Redesigning a nanobody against a Sphingobacterium DUF4286 family protein

Our target is a DUF4286 family protein from Sphingobacterium: MYLYNISIIVDDENHQQLINWVKTTWLSKVENEVNFLKMLDTPHEGWTYCVQIITDNKQAIHSFQKDHVSLLQEHIALNYLEKAFIFDSIMEYIVGSSESN

Our starting nanobody, numbered sequentially along its chain, is: EVQLVESGGGLVKPGGSLRLSCAASGFTISSALMAWFRQAPGKEREFVSAIRRDGSLKYVDSVKGRFTISRDNAKNSLYLQMNSLRAEDTAVYYCAALRYDDDIGRYQFYWGQGTLVTVSS

Modelled complex:
Amino acid sequence: MYLYNISIIVDDENHQQLINWVKTTWLSKVENEVNFLKMLDTPHEGWTYCVQIITDNKQAIHSFQKDHVSLLQEHIALNYLEKAFIFDSIMEYIVGSSESN
Amino acid sequence: EVQLVESGGGLVKPGGSLRLSCAASGFTISSALMAWFRQAPGKEREFVSAIRRDGSLKYVDSVKGRFTISRDNAKNSLYLQMNSLRAEDTAVYYCAALRYDDDIGRYQFYWGQGTLVTVSS
Repeated sequence: MYLYNISIIVDDENHQQLINWVKTTWLSKVENEVNFLKMLDTPHEGWTYCVQIITDNKQAIHSFQKDHVSLLQEHIALNYLEKAFIFDSIMEYIVGSSESN
Repeated sequence: EVQLVESGGGLVKPGGSLRLSCAASGFTISSALMAWFRQAPGKEREFVSAIRRDGSLKYVDSVKGRFTISRDNAKNSLYLQMNSLRAEDTAVYYCAALRYDDDIGRYQFYWGQGTLVTVSS
């Protein structure tokens, strides 16, 4: 089982506009079940939001990157240059782990 | 190594024309969104034009009808034909590529060094 996380980091002046577009335009085209989260208590300036998918199929993550993440990156590159960024991670669940980290 | 090298900037009078070129190496330009950005003195870098992997085009409204983006896949090069130039077009113009890097599994932004365009009487 895999977790794919996208972190969207955006400055104070632009976060509401970008997140509204993410919710109303970008996510509306995504067929995958996603979690959309706001990161709390960050030590840095700006706002961090997360979009996550959980799947057993790693190839579905690569398809999601090509079909959807590319469009999110395009939108940020064209409209939020140096004001917003994304970072992503593909993570695998560790079976039998007793730690809650 | 991915590299983008811009050329073709210069001094031109209002109403004049310039053609910018961007030679790409280390990747195939048809595999990426290719774009032009510009930065005027004391201003933030702003979007000018893009050509997507599928060949569809985008322009900022202020340049629509005056600028034409194109690519030559055989030469692995991006172009910006700039016509009817105005003083407000004065800026450093940057070639940019948004591409997926299979080695690290992520999209990355790659920038050229820029080429200066000055539109002056």

All the structures and binding outcomes that follow come from computation, and none has been measured.

We begin in the binder's CDR3 with G105→L, which comes out level with the starting design in the prediction. The glycine makes a backbone hydrogen bond to target Q65, whereas leucine finds no lasting partner. That bond appears dispensable here, and the starting design remains our parent sequence, the best so far.

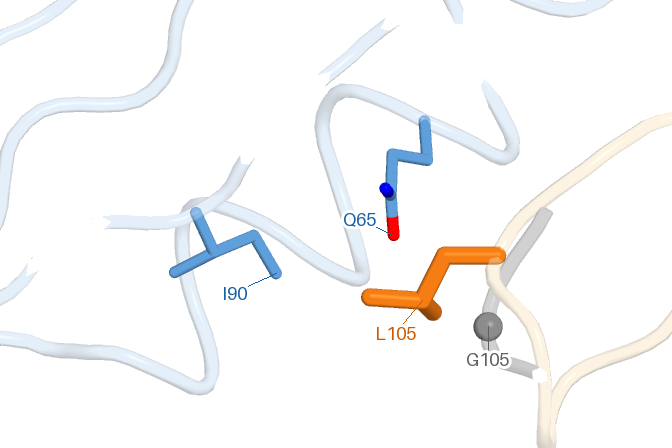
G105→L near target Q65 and I90, with the old side chain in gray, the new in orange and target residues in blue. Here and below, any dashes link polar atoms that lie close in one sampled model; a bond that most other predictions lack is treated as absent in the text.

Next door, R106→K also leaves the prediction essentially unchanged. Arginine only grazes target D88, and lysine does the same with the same positive charge. We keep the arginine.

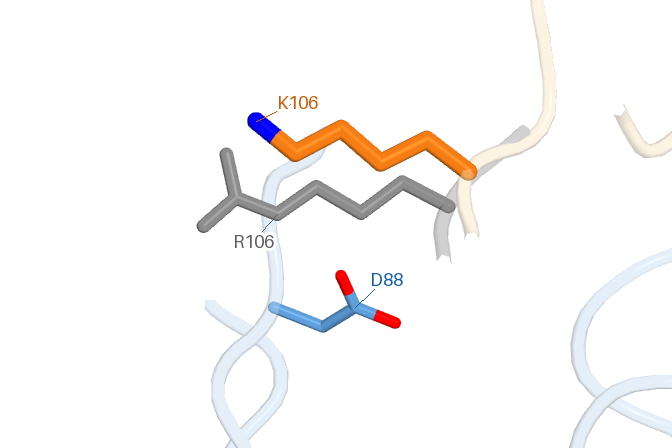
R106→K beside target D88.

Still in CDR3, Y100→D roughly ties with the parent sequence. Tyrosine lies against target Q65 and hydrogen-bonds to it, while the short, charged aspartate holds no consistent contact. The contacts don't explain why this loss costs so little, and the substitution is not kept.

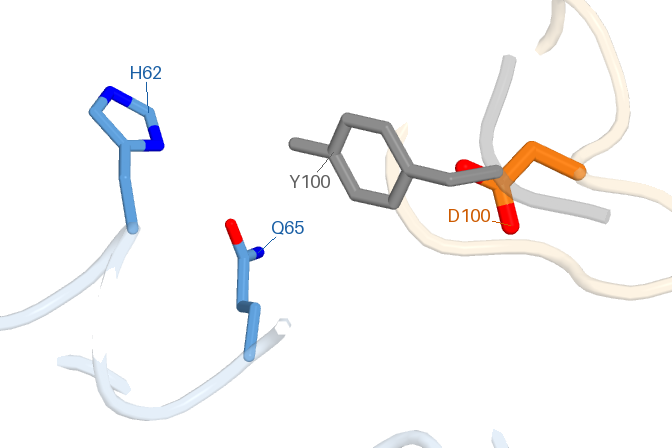
Y100→D with target H62 and Q65.

Now take R53→K + Y107→T, which comes out ahead in the prediction. In CDR2, arginine brushes target K66 and S70, and lysine gives up those slight contacts. In CDR3, tyrosine rests on target S70 and Q73, and the smaller threonine keeps only Q73. Less bulk may let the loop settle better against the helix, but we cannot credit either substitution alone. Both enter the parent sequence.

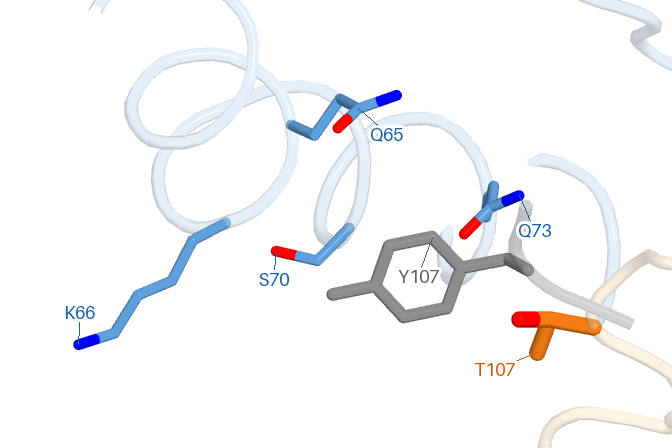
Y107→T among target Q65, K66, S70 and Q73.

The CDR2 pair R52→H + K58→Y falls far behind in the prediction. In the parent sequence, R52 leans on target E74 and forms a salt bridge with it, while K58 touches target L78. The variant cannot be placed reliably on the target. Histidine is shorter than arginine and mostly neutral, and tyrosine is bulkier than lysine, so either could be responsible.

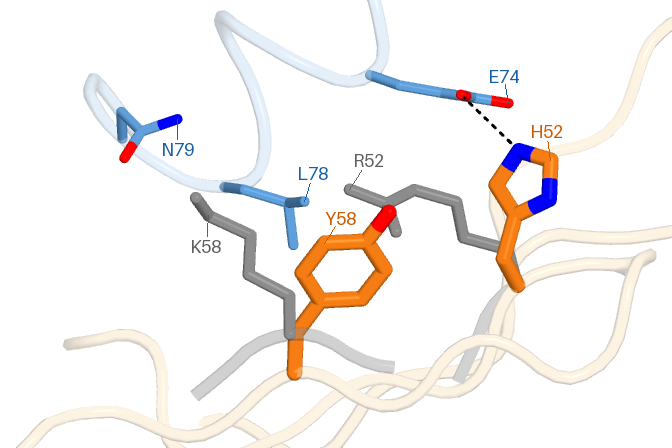
R52→H + K58→Y with target E74, L78 and N79.

Back in CDR3, F109→P comes out behind. Phenylalanine covers target A77, proline makes no stable contact, and binder R52 also stops packing against target E74. Proline restricts the backbone and lacks an amide hydrogen, so it may distort the base of the loop. The parent sequence stands.

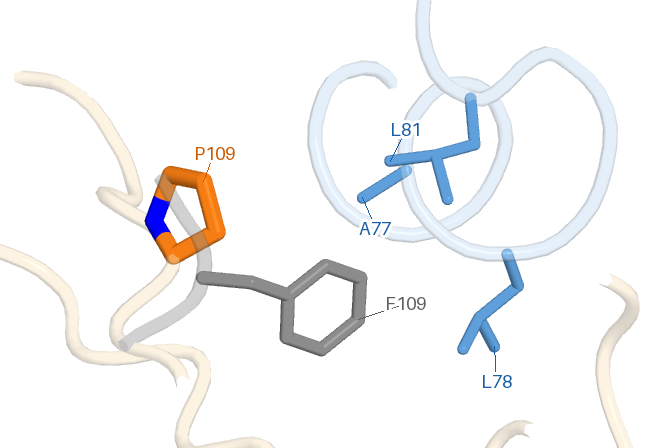
F109→P near target A77, L78 and L81.

With R52→K + L98→D, the prediction puts the variant far behind. No dependable binding arrangement emerges, so we reason from the old contacts, binder R52 with target E74 and binder L98, in CDR3, with target A77. Lysine preserves the charge but changes its geometry, while aspartate brings a negative charge to a nonpolar contact near the acidic E74. The second looks more disruptive, though this pair cannot separate them.

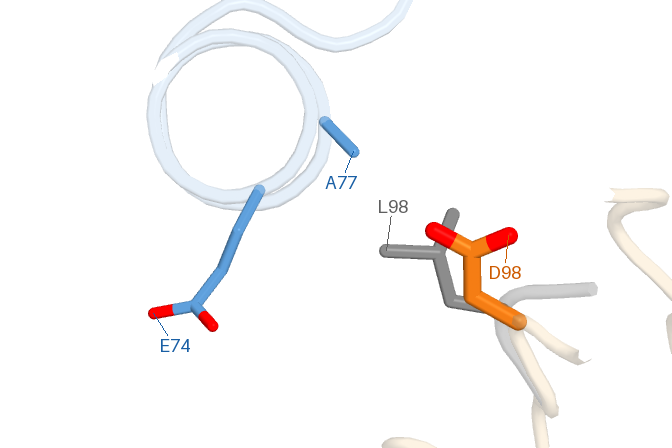
L98→D near target E74 and A77, with the variant laid onto the earlier design's pose.

Moving to CDR1, L33→K lands far behind the parent sequence. Leucine sits against target E74 and L78. With lysine, the nanobody is modelled in a different pose, where the new side chain packs against target E31 and forms a salt bridge with it. The original site probably tolerates this charge poorly, and a new salt bridge elsewhere need not mean a better design.

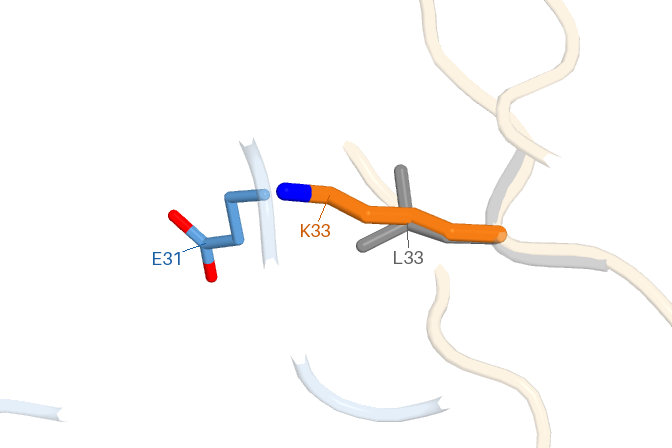
L33→K with target E31, the old binder laid onto the new pose.

At the same position, L33→I comes out behind in the prediction. Isoleucine keeps the contact with target E74 but loses L78. It is just as large as leucine and similarly nonpolar, but branches closer to the backbone, which suggests that shape matters here too.

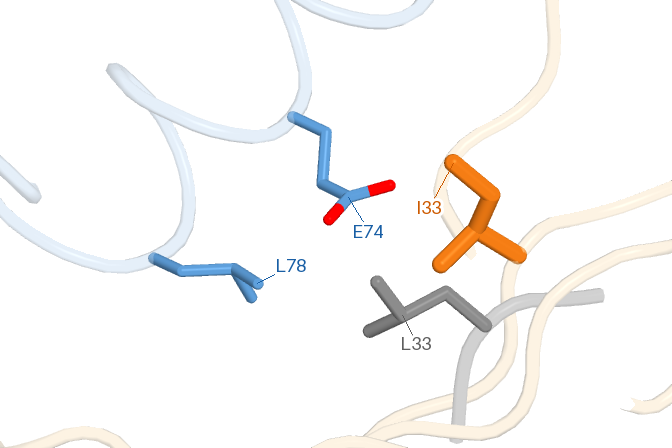
L33→I beside target E74 and L78.

The variant L33→Y + A50→G trails by a wide margin. Binder L33 and A50, the latter in CDR2, both meet target L78 in the parent sequence, and the variant has no trustworthy placement. Tyrosine may crowd this patch, while glycine removes a contacting methyl group and loosens the backbone. We cannot apportion the damage.

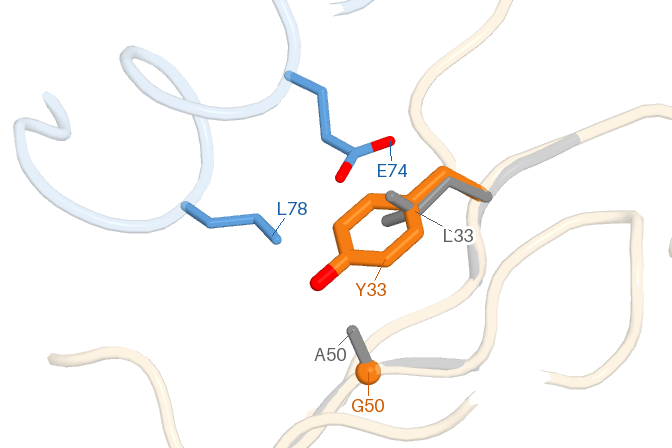
L33→Y + A50→G near target E74 and L78, with the variant laid onto the earlier design's pose.

On its own, A50→K also comes out far behind in the prediction. Alanine tucks against target L78, and with lysine no convincing complex forms. A long, charged side chain probably cannot fit into this close nonpolar contact. We keep both L33 and A50.

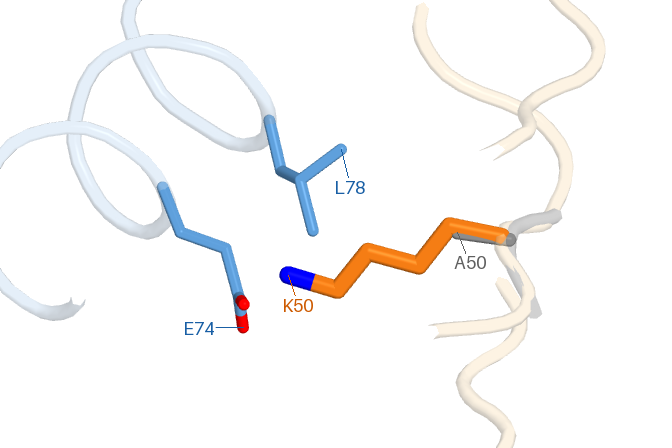
A50→K near target E74 and L78, with the variant laid onto the earlier design's pose.

We return to CDR3 for Y100→F, and it comes out ahead. In the current parent sequence, the tyrosine no longer has a lasting contact, whereas phenylalanine lies against target Q65 and K66. Nearby, binder D102 gains a hydrogen bond to target H62 and a salt bridge to K66, and binder G105 regains its backbone bond to target Q65. Meanwhile, binder R52 loses its packing and salt bridge with target E74. Removing the hydroxyl seems to let the ring and its loop seat better, outweighing that loss. This variant becomes the parent sequence.

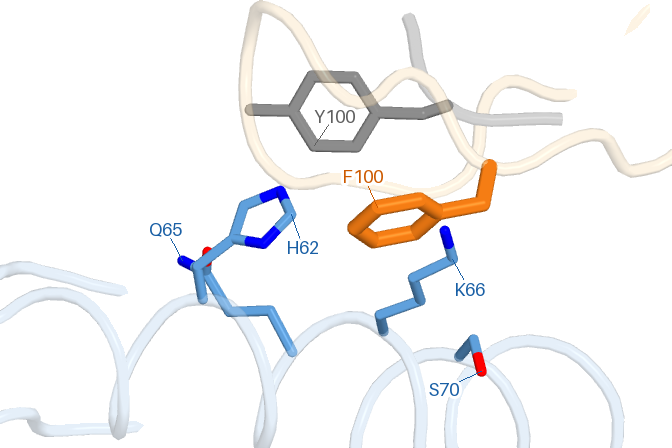
Y100→F with target H62, Q65, K66 and S70, the old binder laid onto the new pose.

In the same loop, L98→H + T107→N finishes behind in the prediction. Leucine touches target E74 and A77, while histidine touches S70 and E74 and hydrogen-bonds to Q73 and E74. Asparagine retains threonine's packing and one hydrogen bond with target Q73, loses the backbone bond there, and reaches target S70 and the backbone of Q65. Elsewhere, binder F37 gains target A77, but binder D102, G105 and R106 lose bonds to target H62, Q65 and D88, respectively. The new polar contacts may come at the expense of the loop's overall fit, and we keep neither substitution.

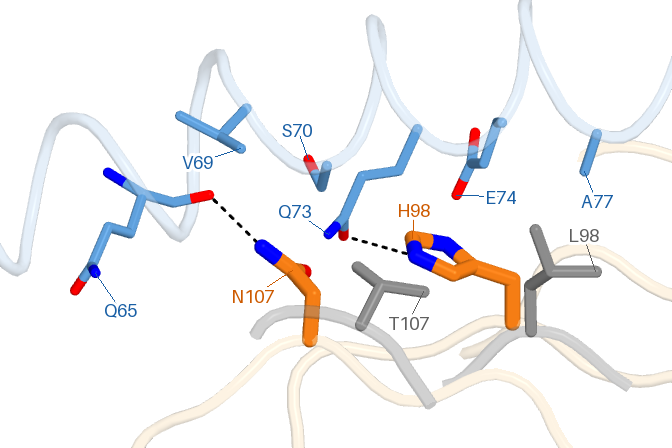
L98→H + T107→N along target Q65, S70, Q73, E74 and A77.

Next, F109→L moves ahead of the parent sequence in the prediction. Phenylalanine rests on target A77 and L81, while leucine only skims L81, so the contacts don't explain the gain. Perhaps a smaller nonpolar side chain eases the loop's fit without the backbone constraint of proline. We carry the leucine forward.

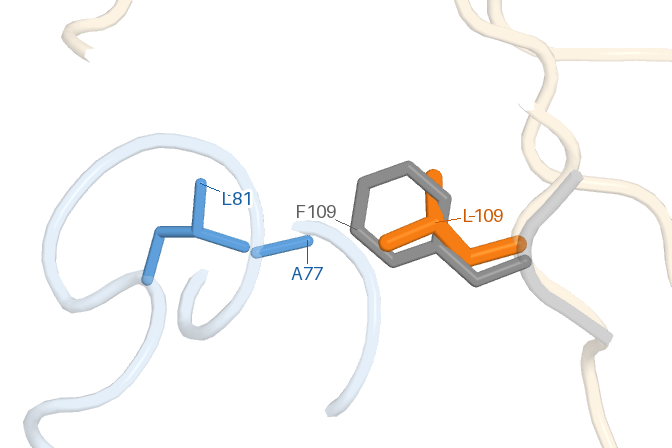
F109→L beside target A77 and L81.

The substitution D102→L drops far behind. Aspartate packs against target H62, hydrogen-bonds to it and pairs with the positive charge of target K66. Leucine can make neither polar interaction and finds no steady contact, which suggests that this carboxylate is an important anchor for CDR3. The aspartate stays.

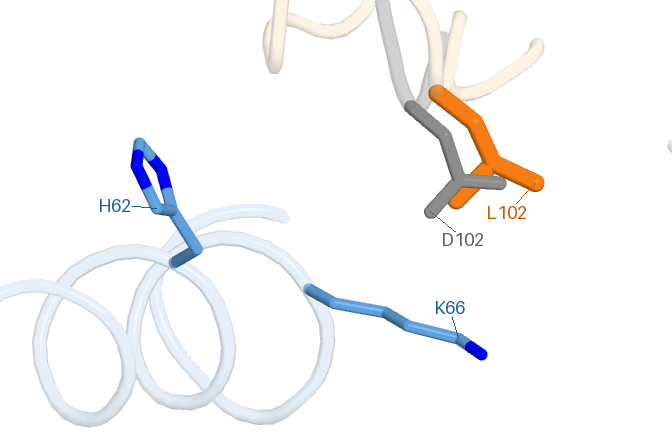
D102→L with target H62 and K66.

In CDR2, A50→M comes out far behind in the prediction. Methionine still touches target L78, and binder R52 recovers its salt bridge to target E74, but binder K58 loses a hydrogen bond to target N79. As with lysine at position 50, size is the likely problem, here perhaps shifting the neighboring contacts. We keep alanine.

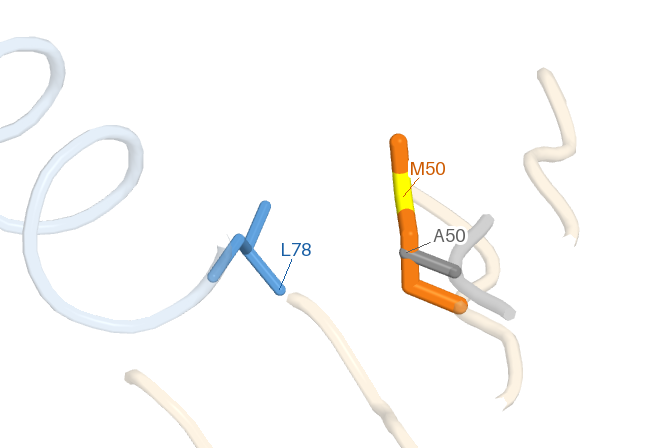
A50→M against target L78.

In CDR1, T28→S makes no appreciable difference to the prediction. Neither threonine nor serine engages the target consistently, so this mild exchange probably has little to act on. The parent sequence is unchanged.

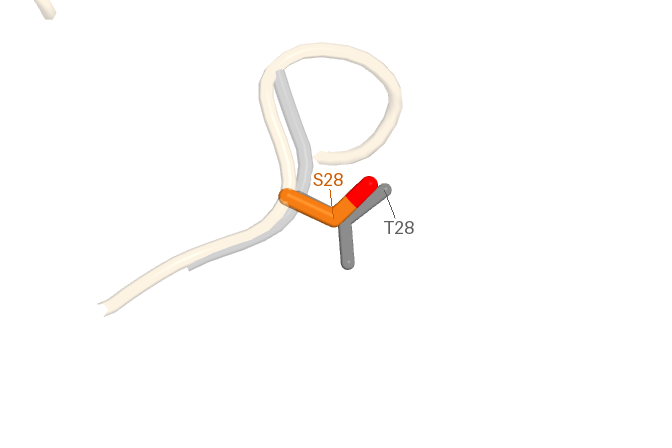
T28→S, with no target residue close enough to draw.

The best design overall carries R53→K + Y100→F + Y107→T + F109→L. It comes out far ahead of the starting nanobody in the prediction, and its interface is modelled with confidence.

Its sequence is: EVQLVESGGGLVKPGGSLRLSCAASGFTISSALMAWFRQAPGKEREFVSAIRKDGSLKYVDSVKGRFTISRDNAKNSLYLQMNSLRAEDTAVYYCAALRFDDDIGRTQLYWGQGTLVTVSS

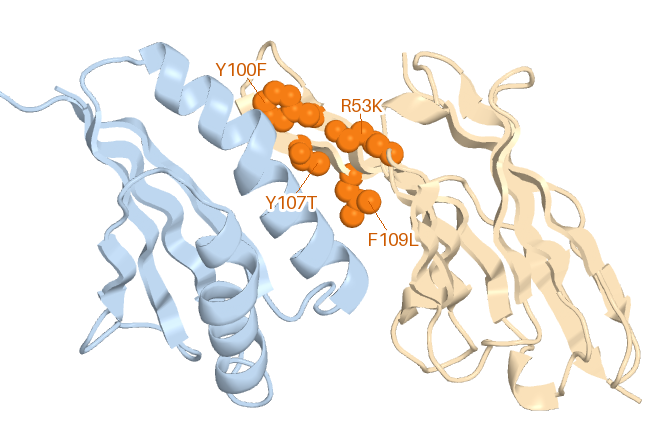
The final complex, with the target in pale blue, the binder in pale orange and side chains that differ from the start as orange spheres.

So what does this target want from a binder? The predictions favor a close nonpolar fit around target A77, L78 and L81. Binder L33, A50 and L98 supply it, along with framework F37, R45, F47 and W111, which were never varied. Position 33 does best with leucine among the residues tried, and position 50 with the small alanine. Beside this patch, binder K58 hydrogen-bonds to target N79, and binder E44 pairs with target K83.

Along target H62, Q65, K66 and Q73, the predictions favor a CDR3 with a nonpolar aromatic ring at 100 and an acidic side chain at 102. Threonine suits 107, though its gain came together with lysine at 53, and leucine is preferred at 109 despite making little contact.

The predictions argue against bulk at binder position 50, lysine or isoleucine at 33, proline at 109 and loss of the carboxylate at 102. Less certainly, because the evidence comes from pairs, they discourage polar residues at 98 and replacing R52. They also give no reason to chase an extra hydrogen bond or salt bridge when it disturbs the fit around it.